A site that mixes greasy side chains with charged ones and a stretch of loop backbone asks a binder to bury nonpolar surface without stranding polar groups. That was the problem posed by a DUF4286 family protein from unclassified Betaproteobacteria, and the binder was an antibody Fv. All structures here were predicted, and every change in binding was a computational model's judgment of them, not a measurement.

Target: MKTRTLLLLRFNIVAEKEDELNKWYDEVHLPSVVACPGFLSGRRFRANTLPTKAKGINVGKVAKYMTLYELESPAAYETKEFQQARGFREFVPFLSDVTLEMYEEIKCIEKEE

Starting Fv: VH: QVQLVQSGAEVKKPGSSVKVSCKASGGSFSDNIYSWVRQAPGQGLEWMGWIYPKYKQANYAQKFQGRVIITADESSNTAYMELNSLKSEDTAVYYCAKDKEYRDSPGSNSYGYYLDIWGQGTMVTVSS VL: DIVLTQTPLSLPVSLGDQASISCRSSQSVLSIEGNTDIHWYLQKPGQSPKLLIYKTSSRASGVPDRFSGSGSGTDFTLKISRVEAEDLGVYFCSQQYTSVKFTFGAGTKLELK

Predicted complex (target, then binder):
């Protein structure tokens, strides 16, 4: 299998809009983006507390929410379908600490069963 | 249709605070976002923050975080900007402006903003 | 933070000249949460700034068609085909560099020779 491209989105949302954003994102936005050409999967994550033994490491700023998209290639970002599907609608004024990053897979090892 | 009328000029001493008002007329106050922008004499424009009155949600430029408080009173259709711990560098004209949303492309879920209506400005002078 | 670099800072003209003002953004296309559009404002002497061009190329209501905006990516241009006396003042470009925050260029003063 060819190497994977990842598109990683992180953000915070004000408490007053959090539930509304999560419902829209899970039910409408995530499915719409994953349906775009060249998108293979999308997963949403909420920040977790580090284990007690890991505390004391000076980790960087952590946004509460992260979305990880697996792409066939960077070209998936440039399609008209994705450019239509992307964005946060009316939630834009309530977001903070928004980052978008793209990574290429350089090594994959899977555990054999 | 929307007009923004600001409070009058103020002279302040260092260390004090100022609160500038911006009264909106001719539109739906609570449904609009309002920005505050300042301009030091002979200088450019500097965005300070905005307020969304309907949700009482404010956001601030990092430079002003902790010194600026932006509020709104829906009953009087008025936005306020309060700047604390004034220094001589805070001498400027302070503008309020109404943000206007748009889609960044047709059919997109992403929105952009620009400042479509500006108040007349309020001169704040900080001197000993 | 995003930096908008305007050139020139001062533009002496004669009435009837064509004028061209440049705005360059440090924001790349992949800084995704923010859109890449540029907005232009004109501040005439003794007045508040007024919207001139929004969304890179759209003229605000009442703005004459001698004003045109263009550009994409990081490079944007405002052109005035025939300068009139009422066009004199300081021109500012502006960009939204996150979903919420704005920045302005330093301004370009359009003035008579």
């Amino acid at each position: 299998m060819k190497t994977r491209t990842l598109l990683l989105l992180r953000f915070n949302i004000v408490a007053e809009k959090e539930d509304e954003l999560n419902k829209w994102y899970d039910e409408v936005h995530l499915p719409s983006v994953v349906a775009c050409p060249g998108f293979l999967s999308g997963r949403r994550f909420r920040a977790n507390t580090l284990p007690t033994k890991a505390k004391g490491i000076n980790v960087g700023k952590v946004a509460k929410y992260m979305t990880l998209y697996e792409l066939e290639s960077p070209a998936a970002y440039e399609t008209k379908e994705f450019q239509q599907a992307r964005g946060f609608r009316e939630f834009v004024p309530f977001l903070s600490d928004v980052t978008l990053e793209m990574y290429e897979e350089i090594k994959c090892i899977e555990k054999e069963e | 249709q929307v007009q923004l009328v600001q409070s009058g000029a103020e002279v302040k001493k260092p260390g004090s605070s100022v609160k500038v008002s911006c009264k909106a007329s001719g539109g739906s106050f609570s449904d609009n976002i309002y920005s505050w922008v300042r301009q030091a004499p002979g200088q450019g424009l500097e965005w300070m923050g905005w307020i969304y009155p309907k949700y009482k949600q404010a956001n601030y430029a990092q430079k002003f975080q902790g010194r600026v408080i932006i509020t709104a009173d829906e009953s009087s259709n008025t936005a306020y900007m309060e700047l604390n711990s004034l220094k001589s560098e805070d001498t400027a004209v302070y503008y309020c402006a109404k943000d206007k949303e748009y889609r960044d492309s047709p059919g997109s879920n992403s929105y952009g903003y620009y400042l479509d209506i500006w108040g007349q400005g309020t001169m704040v002078t900080v001197s000993s | 933070d995003i930096v908008l670099t305007q050139t020139p800072l001062s533009l002496p003209v004669s009435l009837g000249d064509q004028a061209s003002i440049s705005c360059r953004s440090s924001q790349s296309v992949l800084s995704i949460e923010g859109n890449t559009d540029i907005h232009w404002y004109l501040q005439k002497p003794g007045q508040s700034p007024k919207l001139l061009i929004y969304k890179t190329s759209s003229r605000a209501s009442g703005v004459p068609d001698r004003f045109s905006g263009s550009g994409s990516g990081t490079d944007f241009t405002l052109k005035i085909s025939r300068v009139e006396a009422e066009d004199l003042g300081v021109y500012f470009c502006s960009q939204q560099y996150t979903s919420v925050k704005f920045t302005f260029g330093a301004g370009t003063k359009l003035e008579l020779k």

Binder residues carry HC (heavy chain) or LC (light chain), and unprefixed residues belong to the target. Numbering is sequential along each chain, not by an antibody scheme.

At the start, HC I33, HC W50, HC Y52, HC Y113 and LC V100 gathered around P93, while HC Y52 and HC Y55 lay against F94. In CDR-H3, HC N109 and HC Y111 met R89. Each variant was built on the working design, meaning the best one so far, and its edits were kept only if it improved on that design.

LC S99E underperformed in silico. The CDR-L3 serine had grazed V92, L95 and V98, and the variant could not be placed reliably. A charge probably suited those nonpolar neighbors poorly.

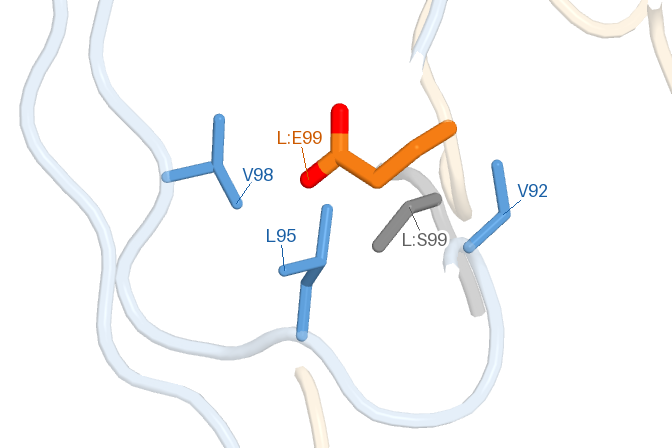
LC S99E near V92, L95 and V98, with the old side chain gray, the new one orange and target residues blue. Each close-up shows one of several predicted models, with close polar atoms joined by dashes; the text counts only contacts that most of the models share.

HC S110N + LC T98V was about level with the working design by the score. HC S110 had skimmed the loop from R86 to R89, whereas the asparagine found no lasting partner. LC position 98 had none before or after, so little was gained or lost.

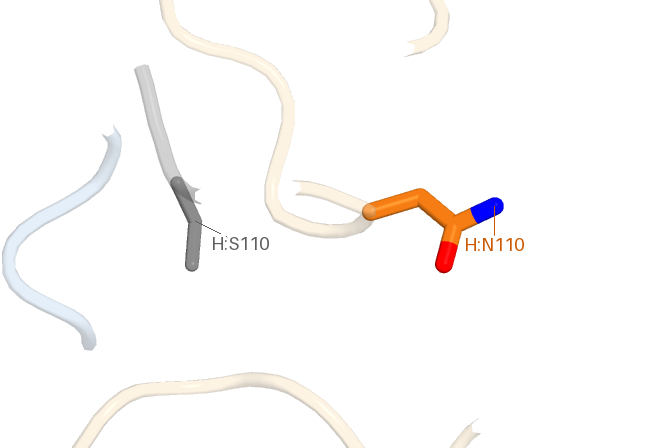
HC S110N, with the old binder laid onto the new pose and no target residue close enough to draw.

HC S108P + LC I32L + LC S99R was expected to be a far weaker binder. The old contacts were light: HC S108 with Q84, LC I32 with R86 and L100, and LC S99 with its nonpolar patch. No trustworthy pose emerged, leaving the cause open, though LC position 99 had again received a charge.

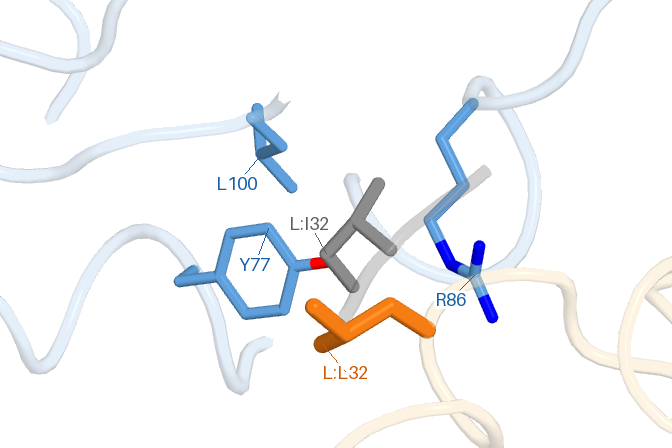
LC I32L with Y77, R86 and L100.

HC G107H + HC Y111E was inferior by the score. The glycine had brushed Q84 and the tyrosine had rested on R89, but the new pose was too uncertain to read. An aromatic ring can lie along an arginine, and losing that fit may have mattered more than offering an opposite charge.

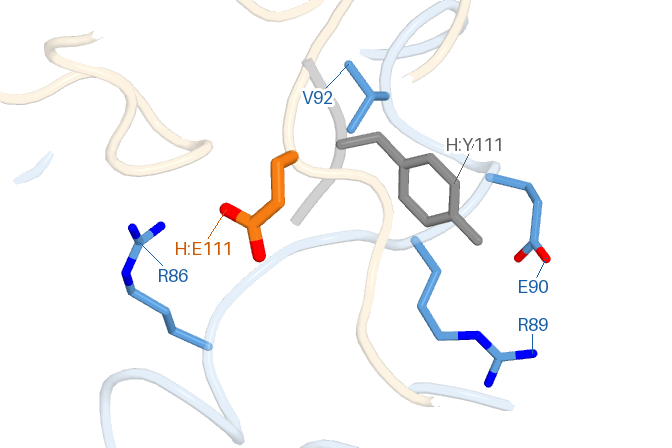
HC Y111E with R86, R89, E90 and V92, the variant laid onto the earlier pose.

HC Q57L + LC E33I outperformed the starting Fv in silico and became the working design. In CDR-H2, the leucine kept the glutamine's contact with V14 and added F94. In CDR-L1, the glutamate had scarcely reached V92, while the isoleucine settled against V92 and V98. Both plausibly buried more nonpolar surface, though their shares could not be separated.

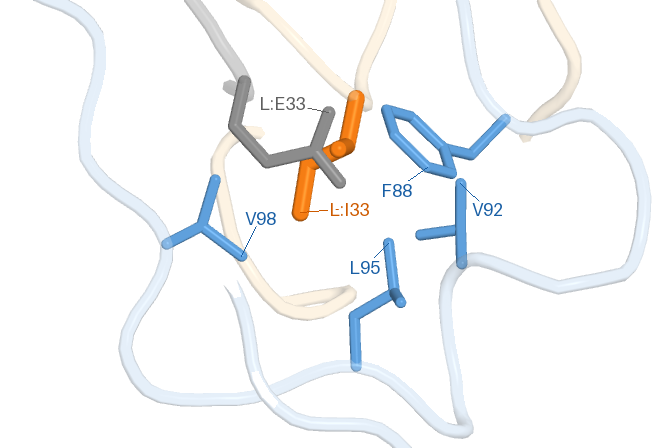
LC E33I with F88, V92, L95 and V98.

With HC G107R, the Fv was expected to be a stronger binder, and the edit was kept. The glycine had no stable contact in the working design, and the arginine only brushed Q84. Nearby, however, HC N109 gained backbone-to-backbone hydrogen bonds with F88 and R89, and HC S110 bonded to the R86 backbone, while LC L30 left Y77 and LC V100 left V92. Replacing a flexible glycine may have favored a CDR-H3 shape that matched the target loop.

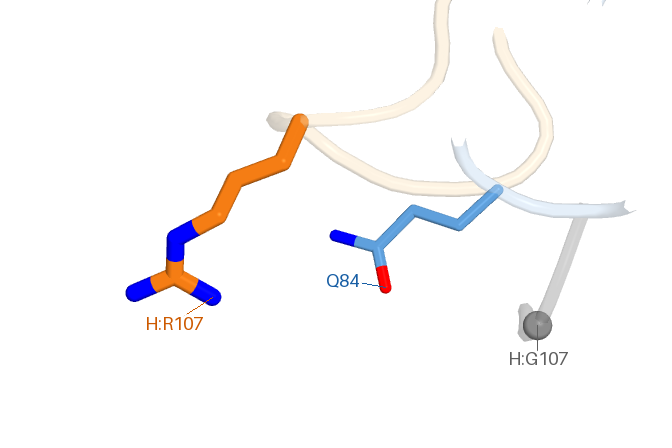
HC G107R with Q84, the old binder laid onto the new pose.

HC Y52H + HC E101I + LC S99D underperformed heavily in silico. The histidine held F94 but lost P93, and the aspartate gave up the serine's hydrogen bond to the L95 backbone and most of its contact with V92. The isoleucine rested on E90, which the glutamate had only grazed. Hydrogen bonds from HC Y55 to K17 and HC S110 to R86 also vanished, so several losses could have contributed.

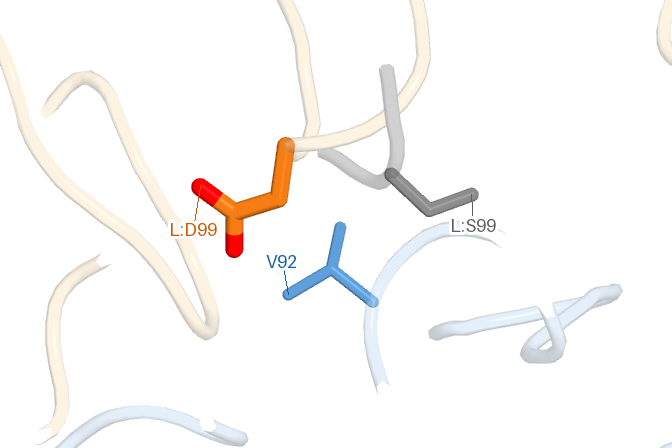
LC S99D with V92, the old binder laid onto the new pose.

By the score, HC L57I + HC N109T + HC Y113S was inferior. The isoleucine preserved the V14 and F94 contacts, and the threonine added hydrogen bonds to the Q84 and R86 backbone. The serine, though, lost the tyrosine's hold on V92 and P93, a plausible cost. LC V100 also left P93, and LC I32 lost a backbone bond with G87.

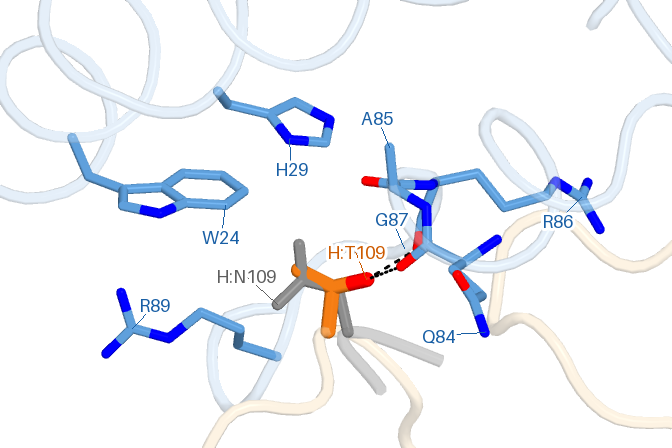
HC N109T with W24, H29, Q84 to G87, and R89.

HC L57A + HC R107K + HC Y111P was expected to bind much more weakly. The alanine kept F94 but lost V14, the lysine did not hold Q84, and the proline met R89 and V92 where the tyrosine had met R89 and E90. The whole pose moved, and HC N109 lost A85 and G87, so no single edit could be blamed.

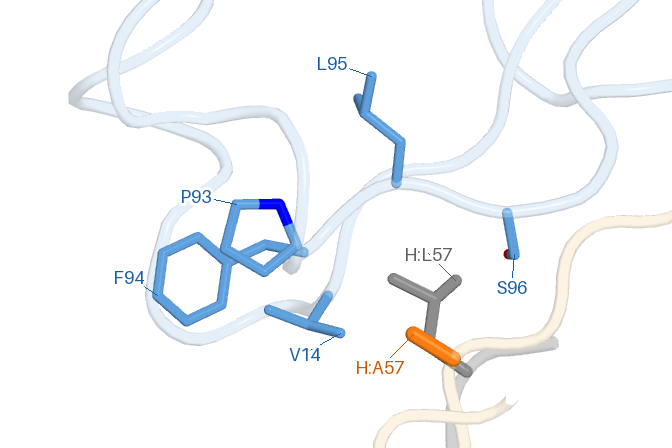
HC L57A with V14 and P93 to S96, the old binder laid onto the new pose.

HC Y52L was far inferior by the score. Leucine still touched F94 but no longer P93, and elsewhere HC L57 lost V14 and HC N109 lost A85 and G87. New contacts, including HC Y102 on P93, did not compensate. The broad tyrosine side chain seemed to seat the binder in a way that a smaller hydrophobe could not.

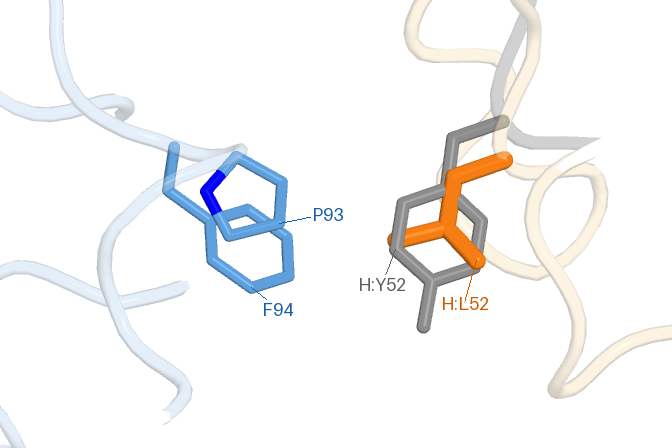
HC Y52L with P93 and F94.

HC D99L + HC L115F + LC T98V was superior by the score, and all three edits entered the working design. None of these positions made a lasting target contact before or after. LC V100 regained V92, while HC L57 lost V14 and HC Y113 lost V92. These contacts did not explain the gain, which may have come from internal packing that supported the loops.

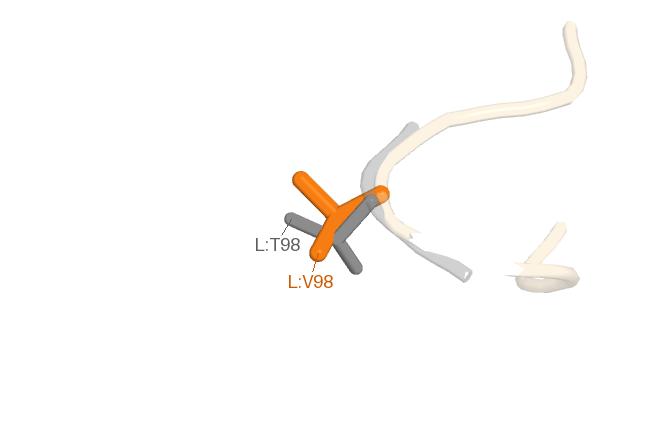
LC T98V, with no target residue close enough to draw.

HC S110G + LC I32L + LC I33D performed about the same in silico and was not kept. The glycine skimmed R86 and G87 as the serine had. The leucine retained L9 but traded F82, L100 and a backbone bond with G87 for V98. The aspartate touched V92 instead of F88, L95 and V98, also losing a backbone bond with F88. Gains by HC Y55 on E16, HC L57 on V14 and HC Y113 on V92 may have offset these losses.

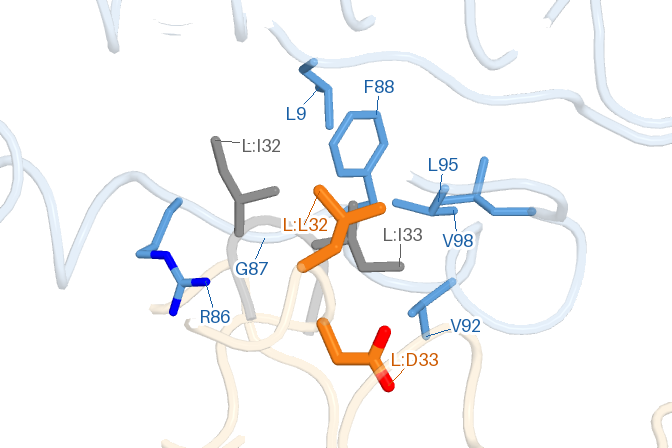
LC I32L + LC I33D with L9, R86 to F88, V92, L95 and V98.

HC N109T + HC Y111N + LC S31D gave what was expected to be a weaker binder. The threonine gained a hydrogen bond to the G87 backbone but lost the backbone pairing with F88. The asparagine kept R89 without the tyrosine's reach to E90, and LC position 31 kept its backbone bond to R86. The CDR-H3 losses offered the likelier explanation.

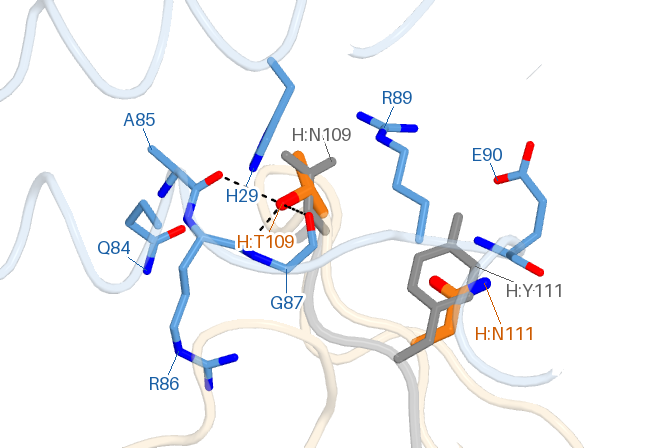
HC N109T + HC Y111N with H29, Q84 to G87, R89 and E90.

On its own, HC L57A underperformed in silico. The leucine had leaned on F94, whereas the alanine only grazed V14. A methyl group was apparently too small to cover this patch.

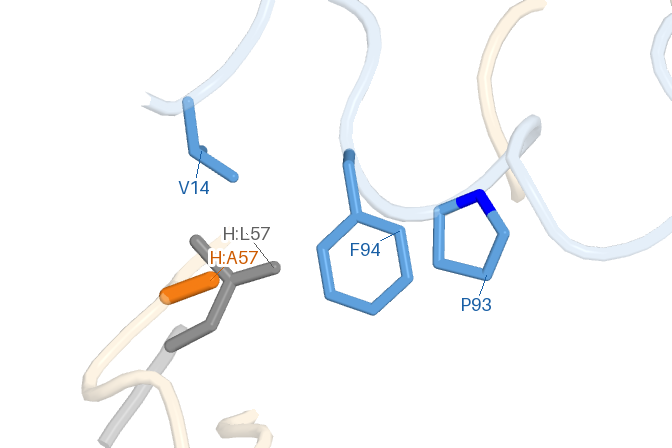
HC L57A with V14, P93 and F94.

HC Y52S + LC S31E was inferior by a wide margin in the score. The serine lost the tyrosine's contact with F94 and found no replacement. The glutamate's backbone kept the bond to R86 and added one to Y77. Given the result for HC Y52L, the missing tyrosine was the likelier cause.

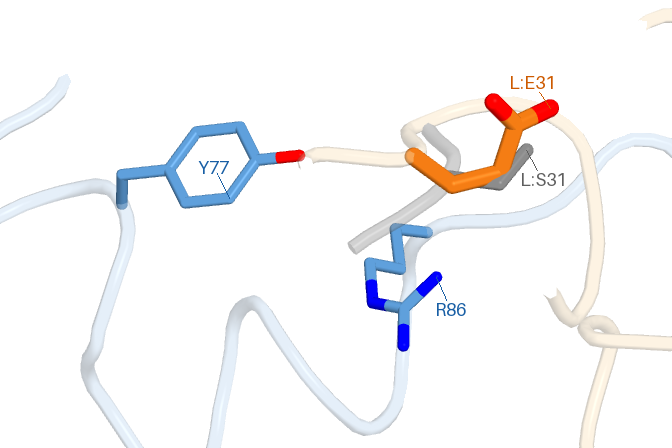
LC S31E with Y77 and R86.

HC N109D left expected binding essentially unchanged and was not adopted. Aspartate lost the asparagine's hydrogen bond to the A85 backbone but still lay against G87 and R89 and paired its backbone with F88 and R89. LC L30 and LC I32 gained contacts with Y77. The main-chain pairing may have mattered more than the side-chain amide.

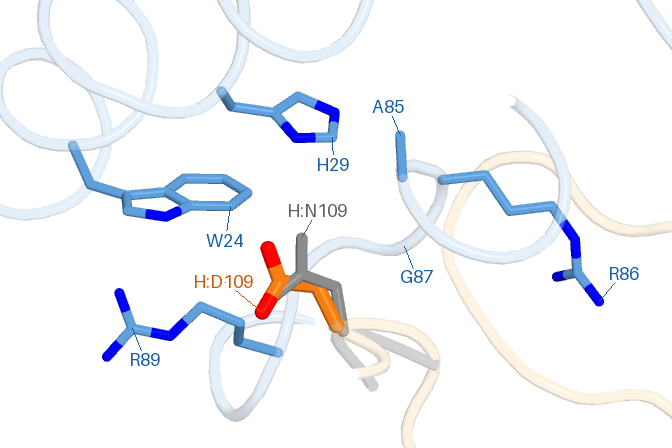
HC N109D with W24, H29, A85 to G87, and R89.

The best design overall carried HC Q57L + HC D99L + HC G107R + HC L115F + LC E33I + LC T98V. It was expected to be a far stronger binder than the start, with moderate confidence in its predicted interface.

Final Fv: VH: QVQLVQSGAEVKKPGSSVKVSCKASGGSFSDNIYSWVRQAPGQGLEWMGWIYPKYKLANYAQKFQGRVIITADESSNTAYMELNSLKSEDTAVYYCAKLKEYRDSPRSNSYGYYFDIWGQGTMVTVSS VL: DIVLTQTPLSLPVSLGDQASISCRSSQSVLSIIGNTDIHWYLQKPGQSPKLLIYKTSSRASGVPDRFSGSGSGTDFTLKISRVEAEDLGVYFCSQQYVSVKFTFGAGTKLELK

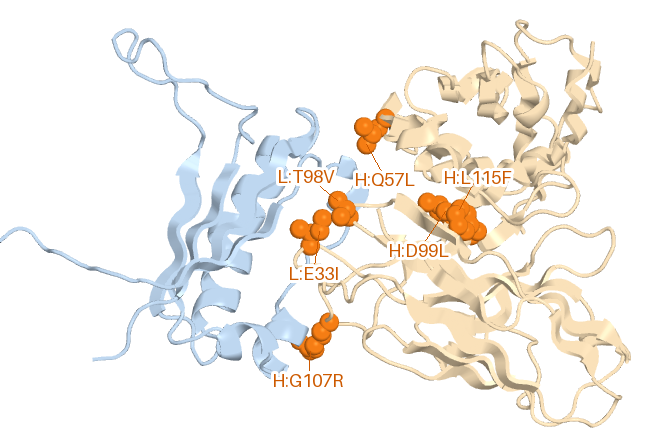
The final complex, with the target pale blue, the binder pale orange and side chains that differ from the start as orange spheres.

The predictions favored large aromatic and aliphatic side chains around P93 and F94. HC I33, HC W50, HC Y113 and LC V100 covered the proline, and HC Y52, HC Y55 and HC L57 covered the phenylalanine. Single edits supported tyrosine over leucine at HC 52 and leucine over alanine at HC 57.

Along A85 to E90, they favored backbone hydrogen bonding, with asparagine or aspartate at HC 109 and arginine rather than glycine at HC 107. Tyrosine at HC 111 appeared useful against R89 and E90, although it was only replaced alongside other edits. Isoleucines at LC 32 and LC 33 covered the nonpolar surface around L9, F88 and V98 but were replaceable in one combination. Hydrophobic residues at HC 99, HC 115 and LC 98 helped as a group without steady target contact.

The changes to avoid, by these predictions, were shrinking HC Y52 or HC L57, putting a charge in place of LC S99 and, less certainly, removing the rings of HC Y111 or HC Y113.